# Substitutions in a nanobody against a Paspalum retrotransposon protein

The target is the Arabidopsis retrotransposon Orf1 C-terminal domain-containing protein from Paspalum notatum var. saurae.

Target sequence: MREEFNEVFEAIGWSDFAEIPEGGIILLTKEFLMTLRTDTRRDGTYVWFRLFNTDFELTLRQFSNLLDFSPQCTLSEDLVGFNSAEFWKELVGPDAPGKKSIAHIRHPTLRFLARWLTMAVFPRDDTRCVTVEDVRCLYAMWKKIKFAPTLSMVRHWQGLAQSGHIILVTSFVTRIANGLAMLANAIVSFMPNDPT

Starting nanobody, numbered sequentially along the chain: QVQLVESGGGVVQAGGSLRLSCAASGSLSKYLVMAWYRQAPGNVRRLVAAILLKIDLTNYEDSVRGRFTISRDNAENTVSLQMNSLKPEDTAIYYCNVLQRPRGTSELYNSWGQGTQVTVSS

Backbone model:
Amino acid sequence: MREEFNEVFEAIGWSDFAEIPEGGIILLTKEFLMTLRTDTRRDGTYVWFRLFNTDFELTLRQFSNLLDFSPQCTLSEDLVGFNSAEFWKELVGPDAPGKKSIAHIRHPTLRFLARWLTMAVFPRDDTRCVTVEDVRCLYAMWKKIKFAPTLSMVRHWQGLAQSGHIILVTSFVTRIANGLAMLANAIVSFMPNDPT
Amino acid sequence: QVQLVESGGGVVQAGGSLRLSCAASGSLSKYLVMAWYRQAPGNVRRLVAAILLKIDLTNYEDSVRGRFTISRDNAENTVSLQMNSLKPEDTAIYYCNVLQRPRGTSELYNSWGQGTQVTVSS
């Protein structure tokens, strides 16, 4: 069971992303989520946020790297051959009820991974319902497409800030801060000079 | 355990250039920071330049900013320091450093090269 999940994650470039040992820091997560923004420019999408009173503006690729997605992953949500409604029918069969529910997914591995997505990647209160973002990730897993849903994750996380559900992403905020060397006992600082 | 092999040191006249290289035994994608430090006789080891490998964010000591450039080559697993407009006060032993956080741990590990001598004559 665990080995089967690892094979799926490896195939899509999530081997490091999906291993989440980080602890949560609530105040840091609040600062991050309350400042999280995206800005789409001629040359691409940028992610803006603040950590430890320091502003960061990163490309979507840089942000994806901080989350430990493989650099080989496409960031484009326009996956080859993907149609959400068509793929959903493949997952649940032609006779499934109209409401999209994780419980109707026939393949046991994809059903468990769908639930994992609702807890780890797109955390939310109702973990039984399925979104297009979930289905896109399952399609990448099924077709073995290296895909990082980074833009969808950022937009989902902005919704968490509005609803006050900030604790659901604390481990990833710690990962981002670690990747920026902000929680390291490092002899090098990449933070701007302290206002002091 | 990371092994670091430095090269490119030597003797050069003031105003000249040198390029230092540091080859790492593992993939650069697994490291947090790679850096160059230097130590002049009678002084402590001090940071010269560093690169945050996940996003290519660089930092430099003020005295070398604009003259030195740190860069990486993922295919060769190397980090280089291009040193231009060298001054006698740049004379030191230059050390490569790697900072890593092994997966599943909160611990940070520094690994050091053996150093390479840079001598800038008047």

All structures and outcomes here are computational predictions, and none comes from an assay.

## L52I and L57F

The starting nanobody is the current lead, and the first design changes two of its CDR2 leucines. L52 rests against target G179, L180 and F190, while L57 also meets F190. Our model estimates that L52I with L57F diminishes binding.

I52 retains only target L180, and F57 finds no lasting partner. The binder shifts, and its N59 loses a hydrogen bond to the target S189 backbone. Both new residues are hydrophobic, so the problem is probably shape, though either could be responsible.

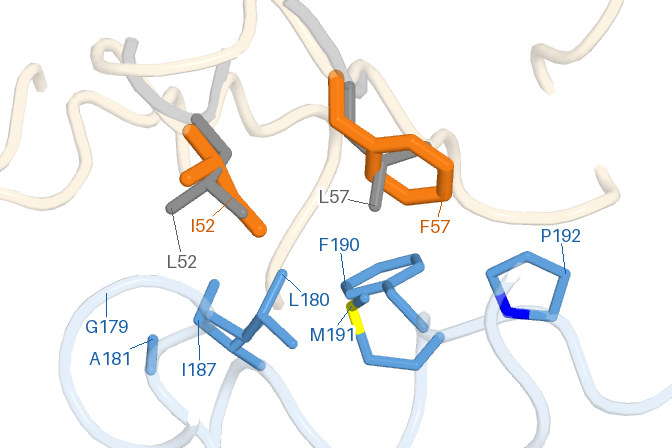
L52I and L57F near target G179, L180 and F190, with old side chains gray, new ones orange and target residues blue. Here and below, any dashes link polar atoms that lie close in one sampled model; only those that persist from model to model count as bonds in the text.

## R103A

R103 in CDR3 lies against the acidic target loop residues D16 and E19. Once it is cut back to alanine, binding is expected to decrease relative to the current lead.

A103 makes no stable contact, and the nanobody docks differently. The long, positive arginine plausibly helps orient the binder on this acidic patch.

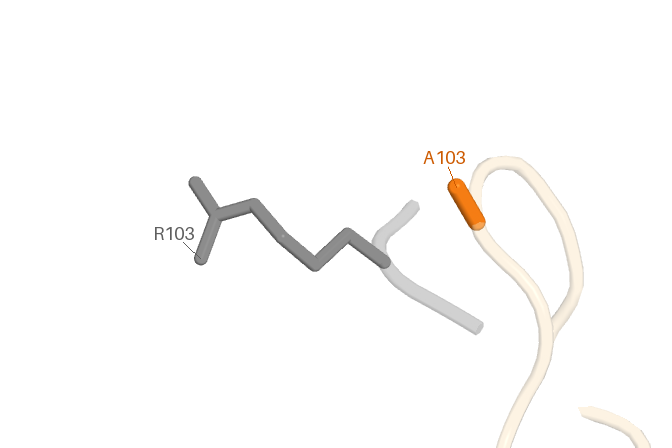
R103A, with the old binder laid onto the new pose and no target residue close enough to draw.

## K30D and R103Q

This design reverses the charge of CDR1 residue K30, which has no consistent target partner, and puts glutamine where R103 meets target D16 and E19. Predicted binding under the pair is severely impaired.

The binder can no longer be placed reliably. Both substitutions make it more negative, which may disfavor approach to the acidic patch, but their effects cannot be separated.

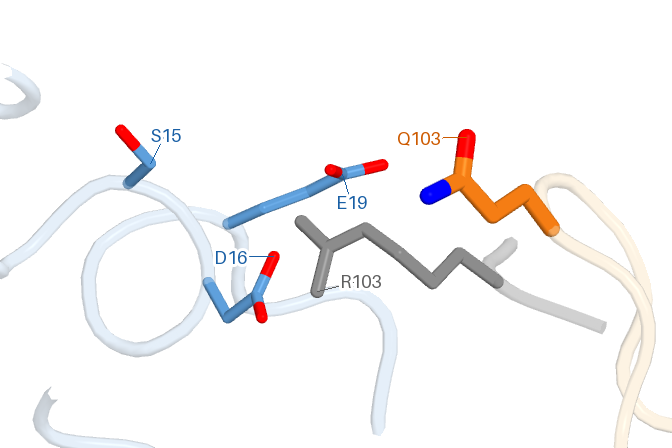
R103Q, with the variant laid onto the earlier pose beside target S15, D16 and E19.

## L52H and R101Y

Histidine replaces binder L52 against target G179, L180 and F190. Tyrosine replaces CDR3 residue R101, which leans on target N178 and hydrogen-bonds to it. In this variant, the binder's modelled hold on the target is much weaker.

No dependable arrangement of the complex emerges. A polar histidine may suit the hydrophobic patch poorly, and a rigid tyrosine may not reproduce arginine's reach to N178.

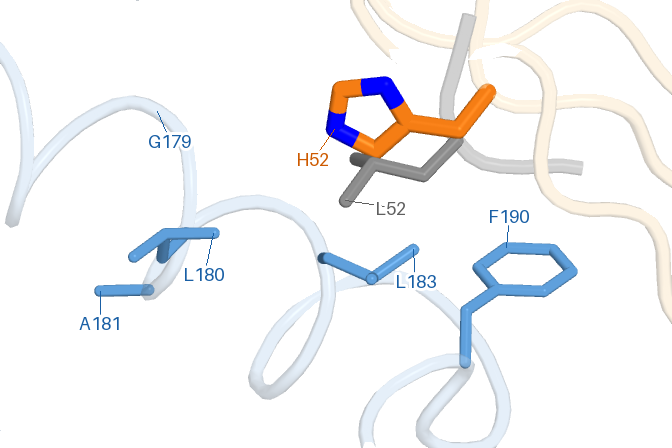
L52H beside target G179, L180 and F190.

## N110Y

N110 in CDR3 only grazes target I187. With tyrosine there, the binder is predicted to bind about as before, and the substitution is not carried forward.

Y110 settles against I187, as a larger aromatic side chain can, while binder A50 loses contact with target V188. The gain and the loss may offset each other.

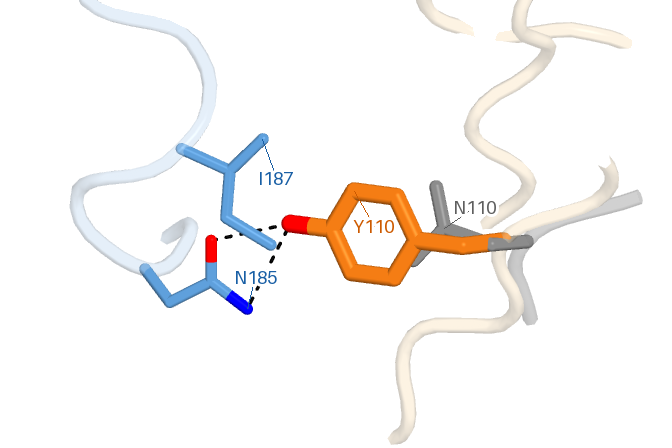
N110Y beside target N185 and I187.

## L108F

L108 in CDR3 sits against the target loop residues A184 and N185. Our model estimates that L108F boosts binding, and this design becomes the current lead.

F108 keeps the contact with A184 and trades N185 for target L183. The ring's more hydrophobic surroundings offer a possible reason for the gain, although the contacts alone do not establish it.

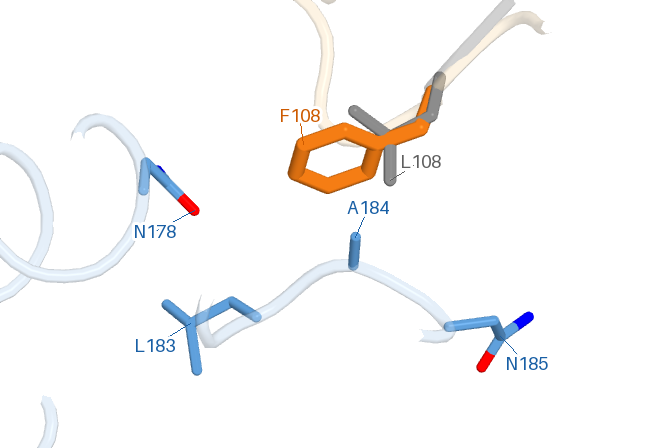
L108F beside target L183, A184 and N185.

## V33L and A50Q

On the L108F background, this design enlarges V33 in CDR1 and A50 in CDR2. Both touch target F190, and A50 also meets target V188. With both substitutions in place, binding is expected to fall below that of the current lead.

L33 only brushes target A181, Q50 scarcely reaches F190, and binder L52 loses target G179. Contacts gained by binder K54 and R101 apparently do not compensate. Added bulk or polarity may spoil the fit around F190, but this pair alone cannot show which substitution matters.

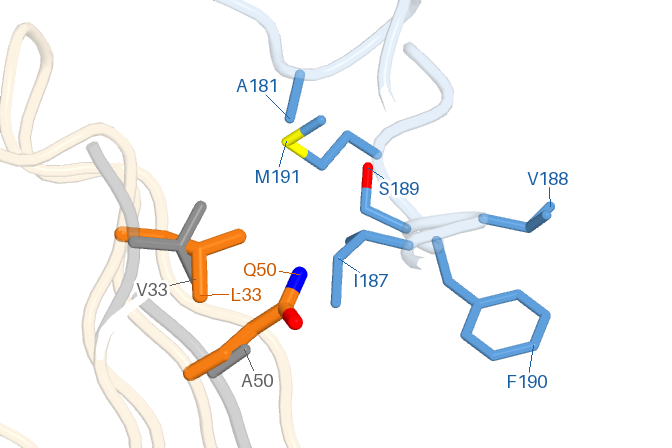
V33L and A50Q near target A181, V188 and F190.

## R101Q

In the current lead, R101 rests on N178 in a target helix. Computed binding under R101Q is essentially preserved, and the lead keeps its arginine.

Q101 still lies against N178, and binder K54 picks up target L66. A long, neutral, polar side chain seems sufficient here, suggesting that the positive charge at 101 is dispensable.

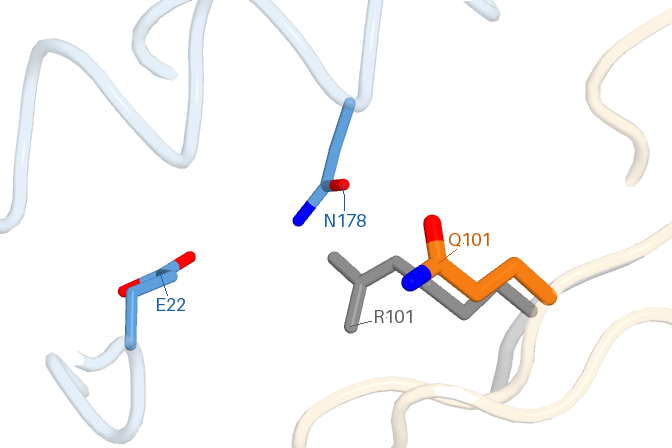
R101Q with target E22 and N178.

## I55L and F108D

I55 in CDR2 contacts target L58, Q62 and L66, and its backbone hydrogen-bonds to Q62. It becomes leucine, while binder F108, against target L183 and A184, becomes aspartate. The variant's predicted hold on the target is far weaker.

There is no trustworthy placement from which to read contacts. Altered branching at 55 may fit the target helix badly, or the short aspartate may bring a charge to the loop without finding a partner.

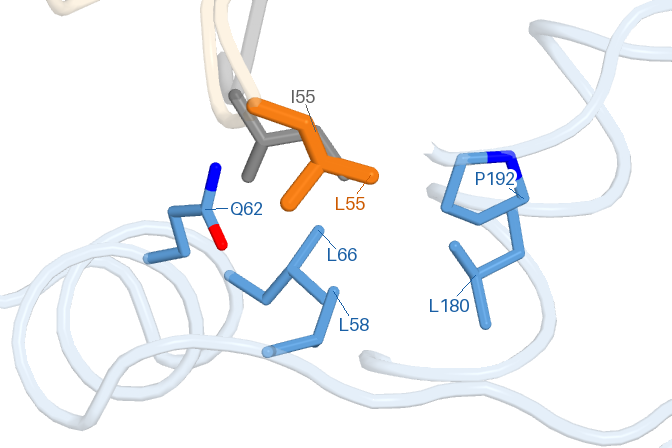
I55L beside target L58, Q62 and L66.

## L52H and F108P

Histidine again replaces binder L52 at target G179, L180 and F190, this time with proline replacing binder F108 at target L183 and A184. Carrying both, the binder is expected to bind much less readily.

Its position on the target becomes uncertain. Proline restricts the backbone and could distort CDR3. Both designs containing L52H fare badly, which casts suspicion on a polar residue at 52 without isolating its effect.

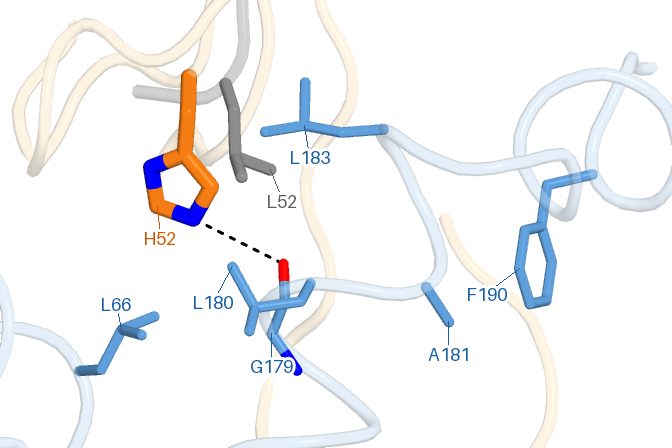
L52H among target L66, G179, L180 and F190.

## V33F

Binder V33, which touches target F190, is exchanged for phenylalanine. Our model estimates that V33F sharply diminishes binding.

The new ring lies on target I187 instead of F190. Binder A50 also loses F190, while binder L52 and R101 part from target G179 and N178, respectively. Such widespread losses suggest that the ring is too bulky for this position and pushes neighboring surfaces apart.

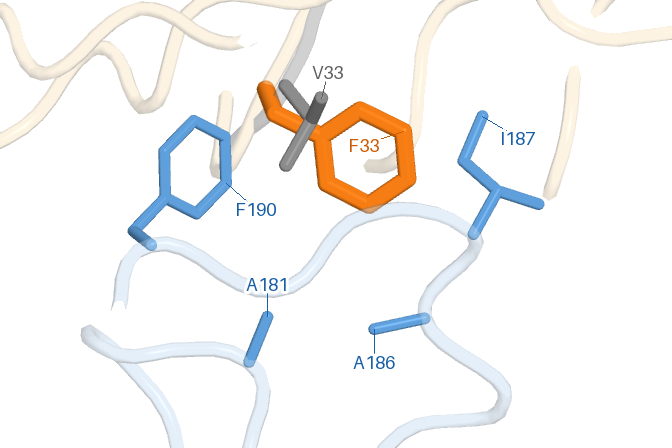
V33F near target I187 and F190.

## N59H and R103K

This design changes CDR2 residue N59, which hydrogen-bonds to the target S189 backbone, together with R103. In the current lead, R103 hydrogen-bonds to the backbone of target D16 and E19 and forms salt bridges with target E19 and D68, despite the target's positive R175 nearby. Once N59H and R103K are introduced, binding is expected to decrease.

The nanobody adopts another orientation, with H59 on target I187 and K103 lacking a steady partner. Lysine keeps the charge but not arginine's broad hydrogen-bonding group, so charge alone may be insufficient. The lost bond at 59 could equally explain the result.

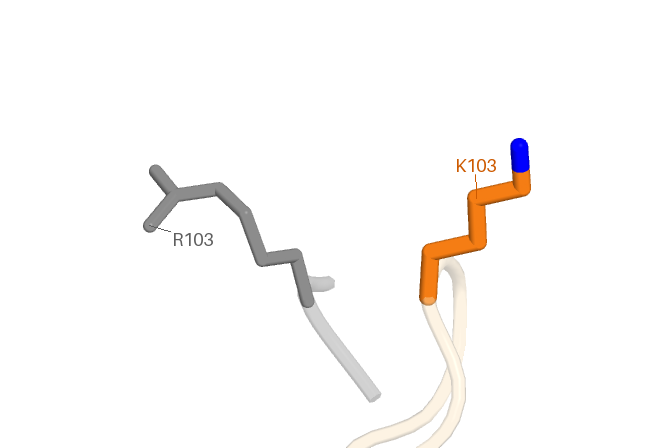
R103K, with the old binder superimposed on the new pose and no target residue near enough to show.

## F108T

Binder F108, lying against target L183 and A184, is replaced with the smaller, polar threonine. Modelled binding under F108T is roughly preserved, and the current lead retains F108.

T108 has no persistent target contact, but binder K54 gains target L66 and binder R101 hydrogen-bonds to target N178. These gains may compensate. An aromatic ring at 108 appears unnecessary, so hydrophobic packing is at best a partial explanation for L108F.

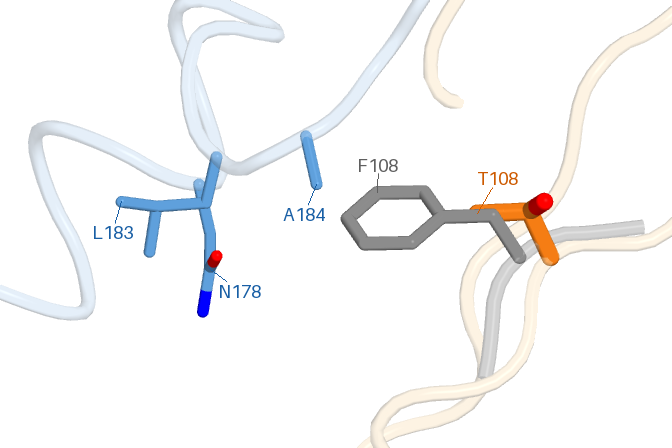
F108T near target N178, L183 and A184.

## L32E

L32 in CDR1 covers target G179 and A181, where a helix gives way to a loop. In the L32E variant, the binder's computed hold on the target is weaker.

The binder docks differently, with E32 against target M182. Glycine and alanine offer a carboxylate no side-chain partner, so the original site probably prefers a nonpolar cover.

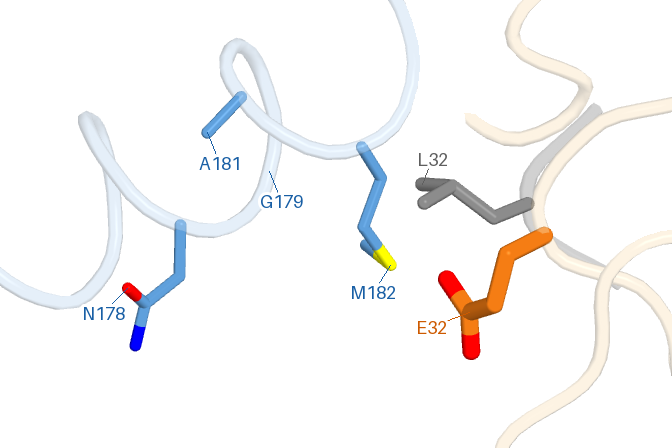
L32E with target G179, A181 and M182.

## L57I and N59G

Binder L57 rests on target F190, and binder N59 hydrogen-bonds to the adjacent S189 backbone. With isoleucine and glycine in their places, the binder is predicted to bind far less readily.

I57 only skims target L58, M191 and P192, and G59 makes glancing contact with target F190 and M191. Binder L32 and L52 both lose target G179, and L32 also loses target A181. Glycine removes the hydrogen-bonding side chain and isoleucine moves a branch point, so either may loosen CDR2 and its neighbors.

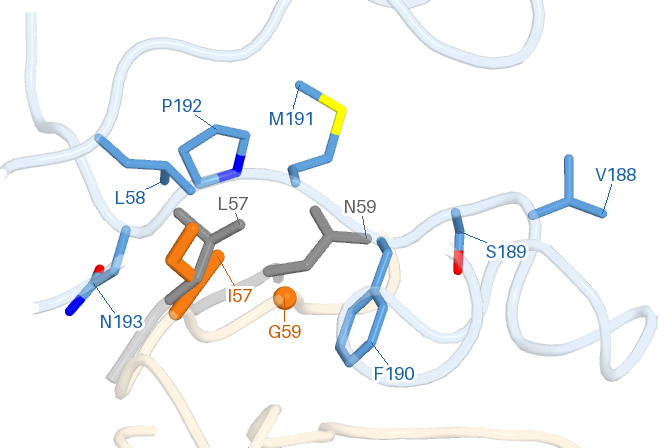
L57I and N59G near target S189, F190, M191 and P192.

## V33L

Leucine now replaces binder V33, beside target F190, with no accompanying substitution. Binding is expected to stay about level with the current lead, which keeps V33.

L33 maintains the F190 contact. Binder L52 loses target G179, while binder K54 gains packing against target N65. Position 33 thus seems to accept a modestly larger aliphatic residue, though not phenylalanine. The earlier decline with V33L and A50Q probably stems from A50Q, alone or in combination.

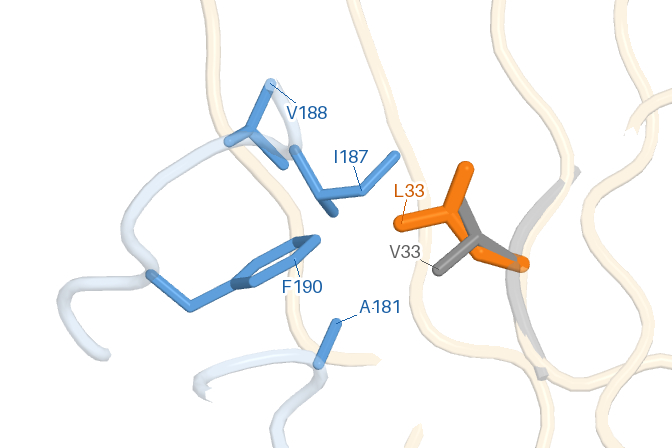
V33L beside target A181, I187 and F190.

## F108E and N110Y

In CDR3, glutamate replaces F108 at target L183 and A184, and tyrosine replaces N110, which lightly touches target I187. Predicted binding under the pair is greatly improved, and this design becomes the current lead.

E108 lies along target A184 and N185 and hydrogen-bonds to the N185 backbone. Y110 only brushes target N185, A186 and I187. Binder R101 gains side-chain and backbone hydrogen bonds to target N178, and binder K54 meets target L66, although binder L52 loses target G179.

Glutamate may have the reach to secure CDR3 against the target backbone where aspartate does not, but F108D appears only alongside I55L. N110Y alone is about neutral on the starting nanobody, which hints at a role for E108. Since F108E is never tested alone, the gain belongs to the pair.

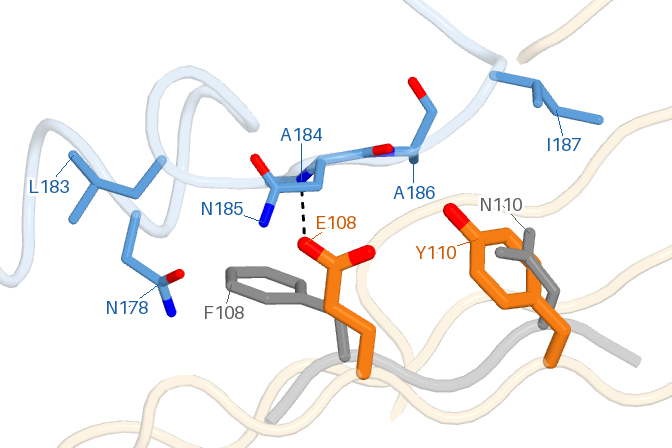
F108E and N110Y beside target A184, N185, A186 and I187.

## The resulting nanobody

The best design overall differs from the start by L108E and N110Y, and its predicted binding is far stronger, with a confidently modelled interface.

Final sequence: QVQLVESGGGVVQAGGSLRLSCAASGSLSKYLVMAWYRQAPGNVRRLVAAILLKIDLTNYEDSVRGRFTISRDNAENTVSLQMNSLKPEDTAIYYCNVLQRPRGTSEEYYSWGQGTQVTVSS

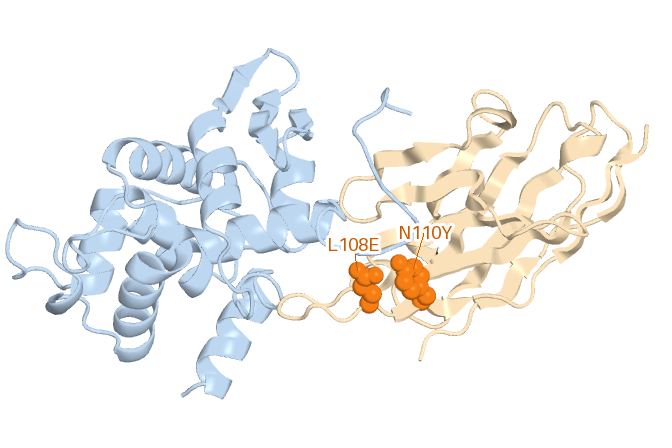
The whole final complex, with the target pale blue, the binder pale orange and the side chains introduced by L108E and N110Y as orange spheres.

## What this target wants from a binder

The predictions favor a closely fitted, mostly aliphatic surface around target F190 and G179 to A181, supplied by binder L32, V33, A50, L52 and L57. Keep 50 small and 33 as valine or leucine. Alongside, binder N59 hydrogen-bonds to the target S189 backbone, and framework Y37 rests on target I187. Binder K54 and I55 engage the target helix at Q62, N65 and L66, with K54 also forming a salt bridge to target D68. Alternatives to Y37 and K54 are untested.

In CDR3, the predictions favor arginine at 103, which in the final complex reaches the backbone of target D16 and E19 and pairs with target E22 and D68. Every design replacing it fares worse. Binder position 101 accepts arginine or glutamine against target N178. Position 108 tolerates varied chemistry and does best as a glutamate reaching the target N185 backbone, paired with binder Y110.

The single substitutions argue against glutamate at binder position 32, phenylalanine at 33 and alanine at 103. Glutamine at 50, aspartate at 30, aspartate or proline at 108, and changes at 52, 55, 57 and 59 also look unfavorable, with less certainty because each appears only in a pair.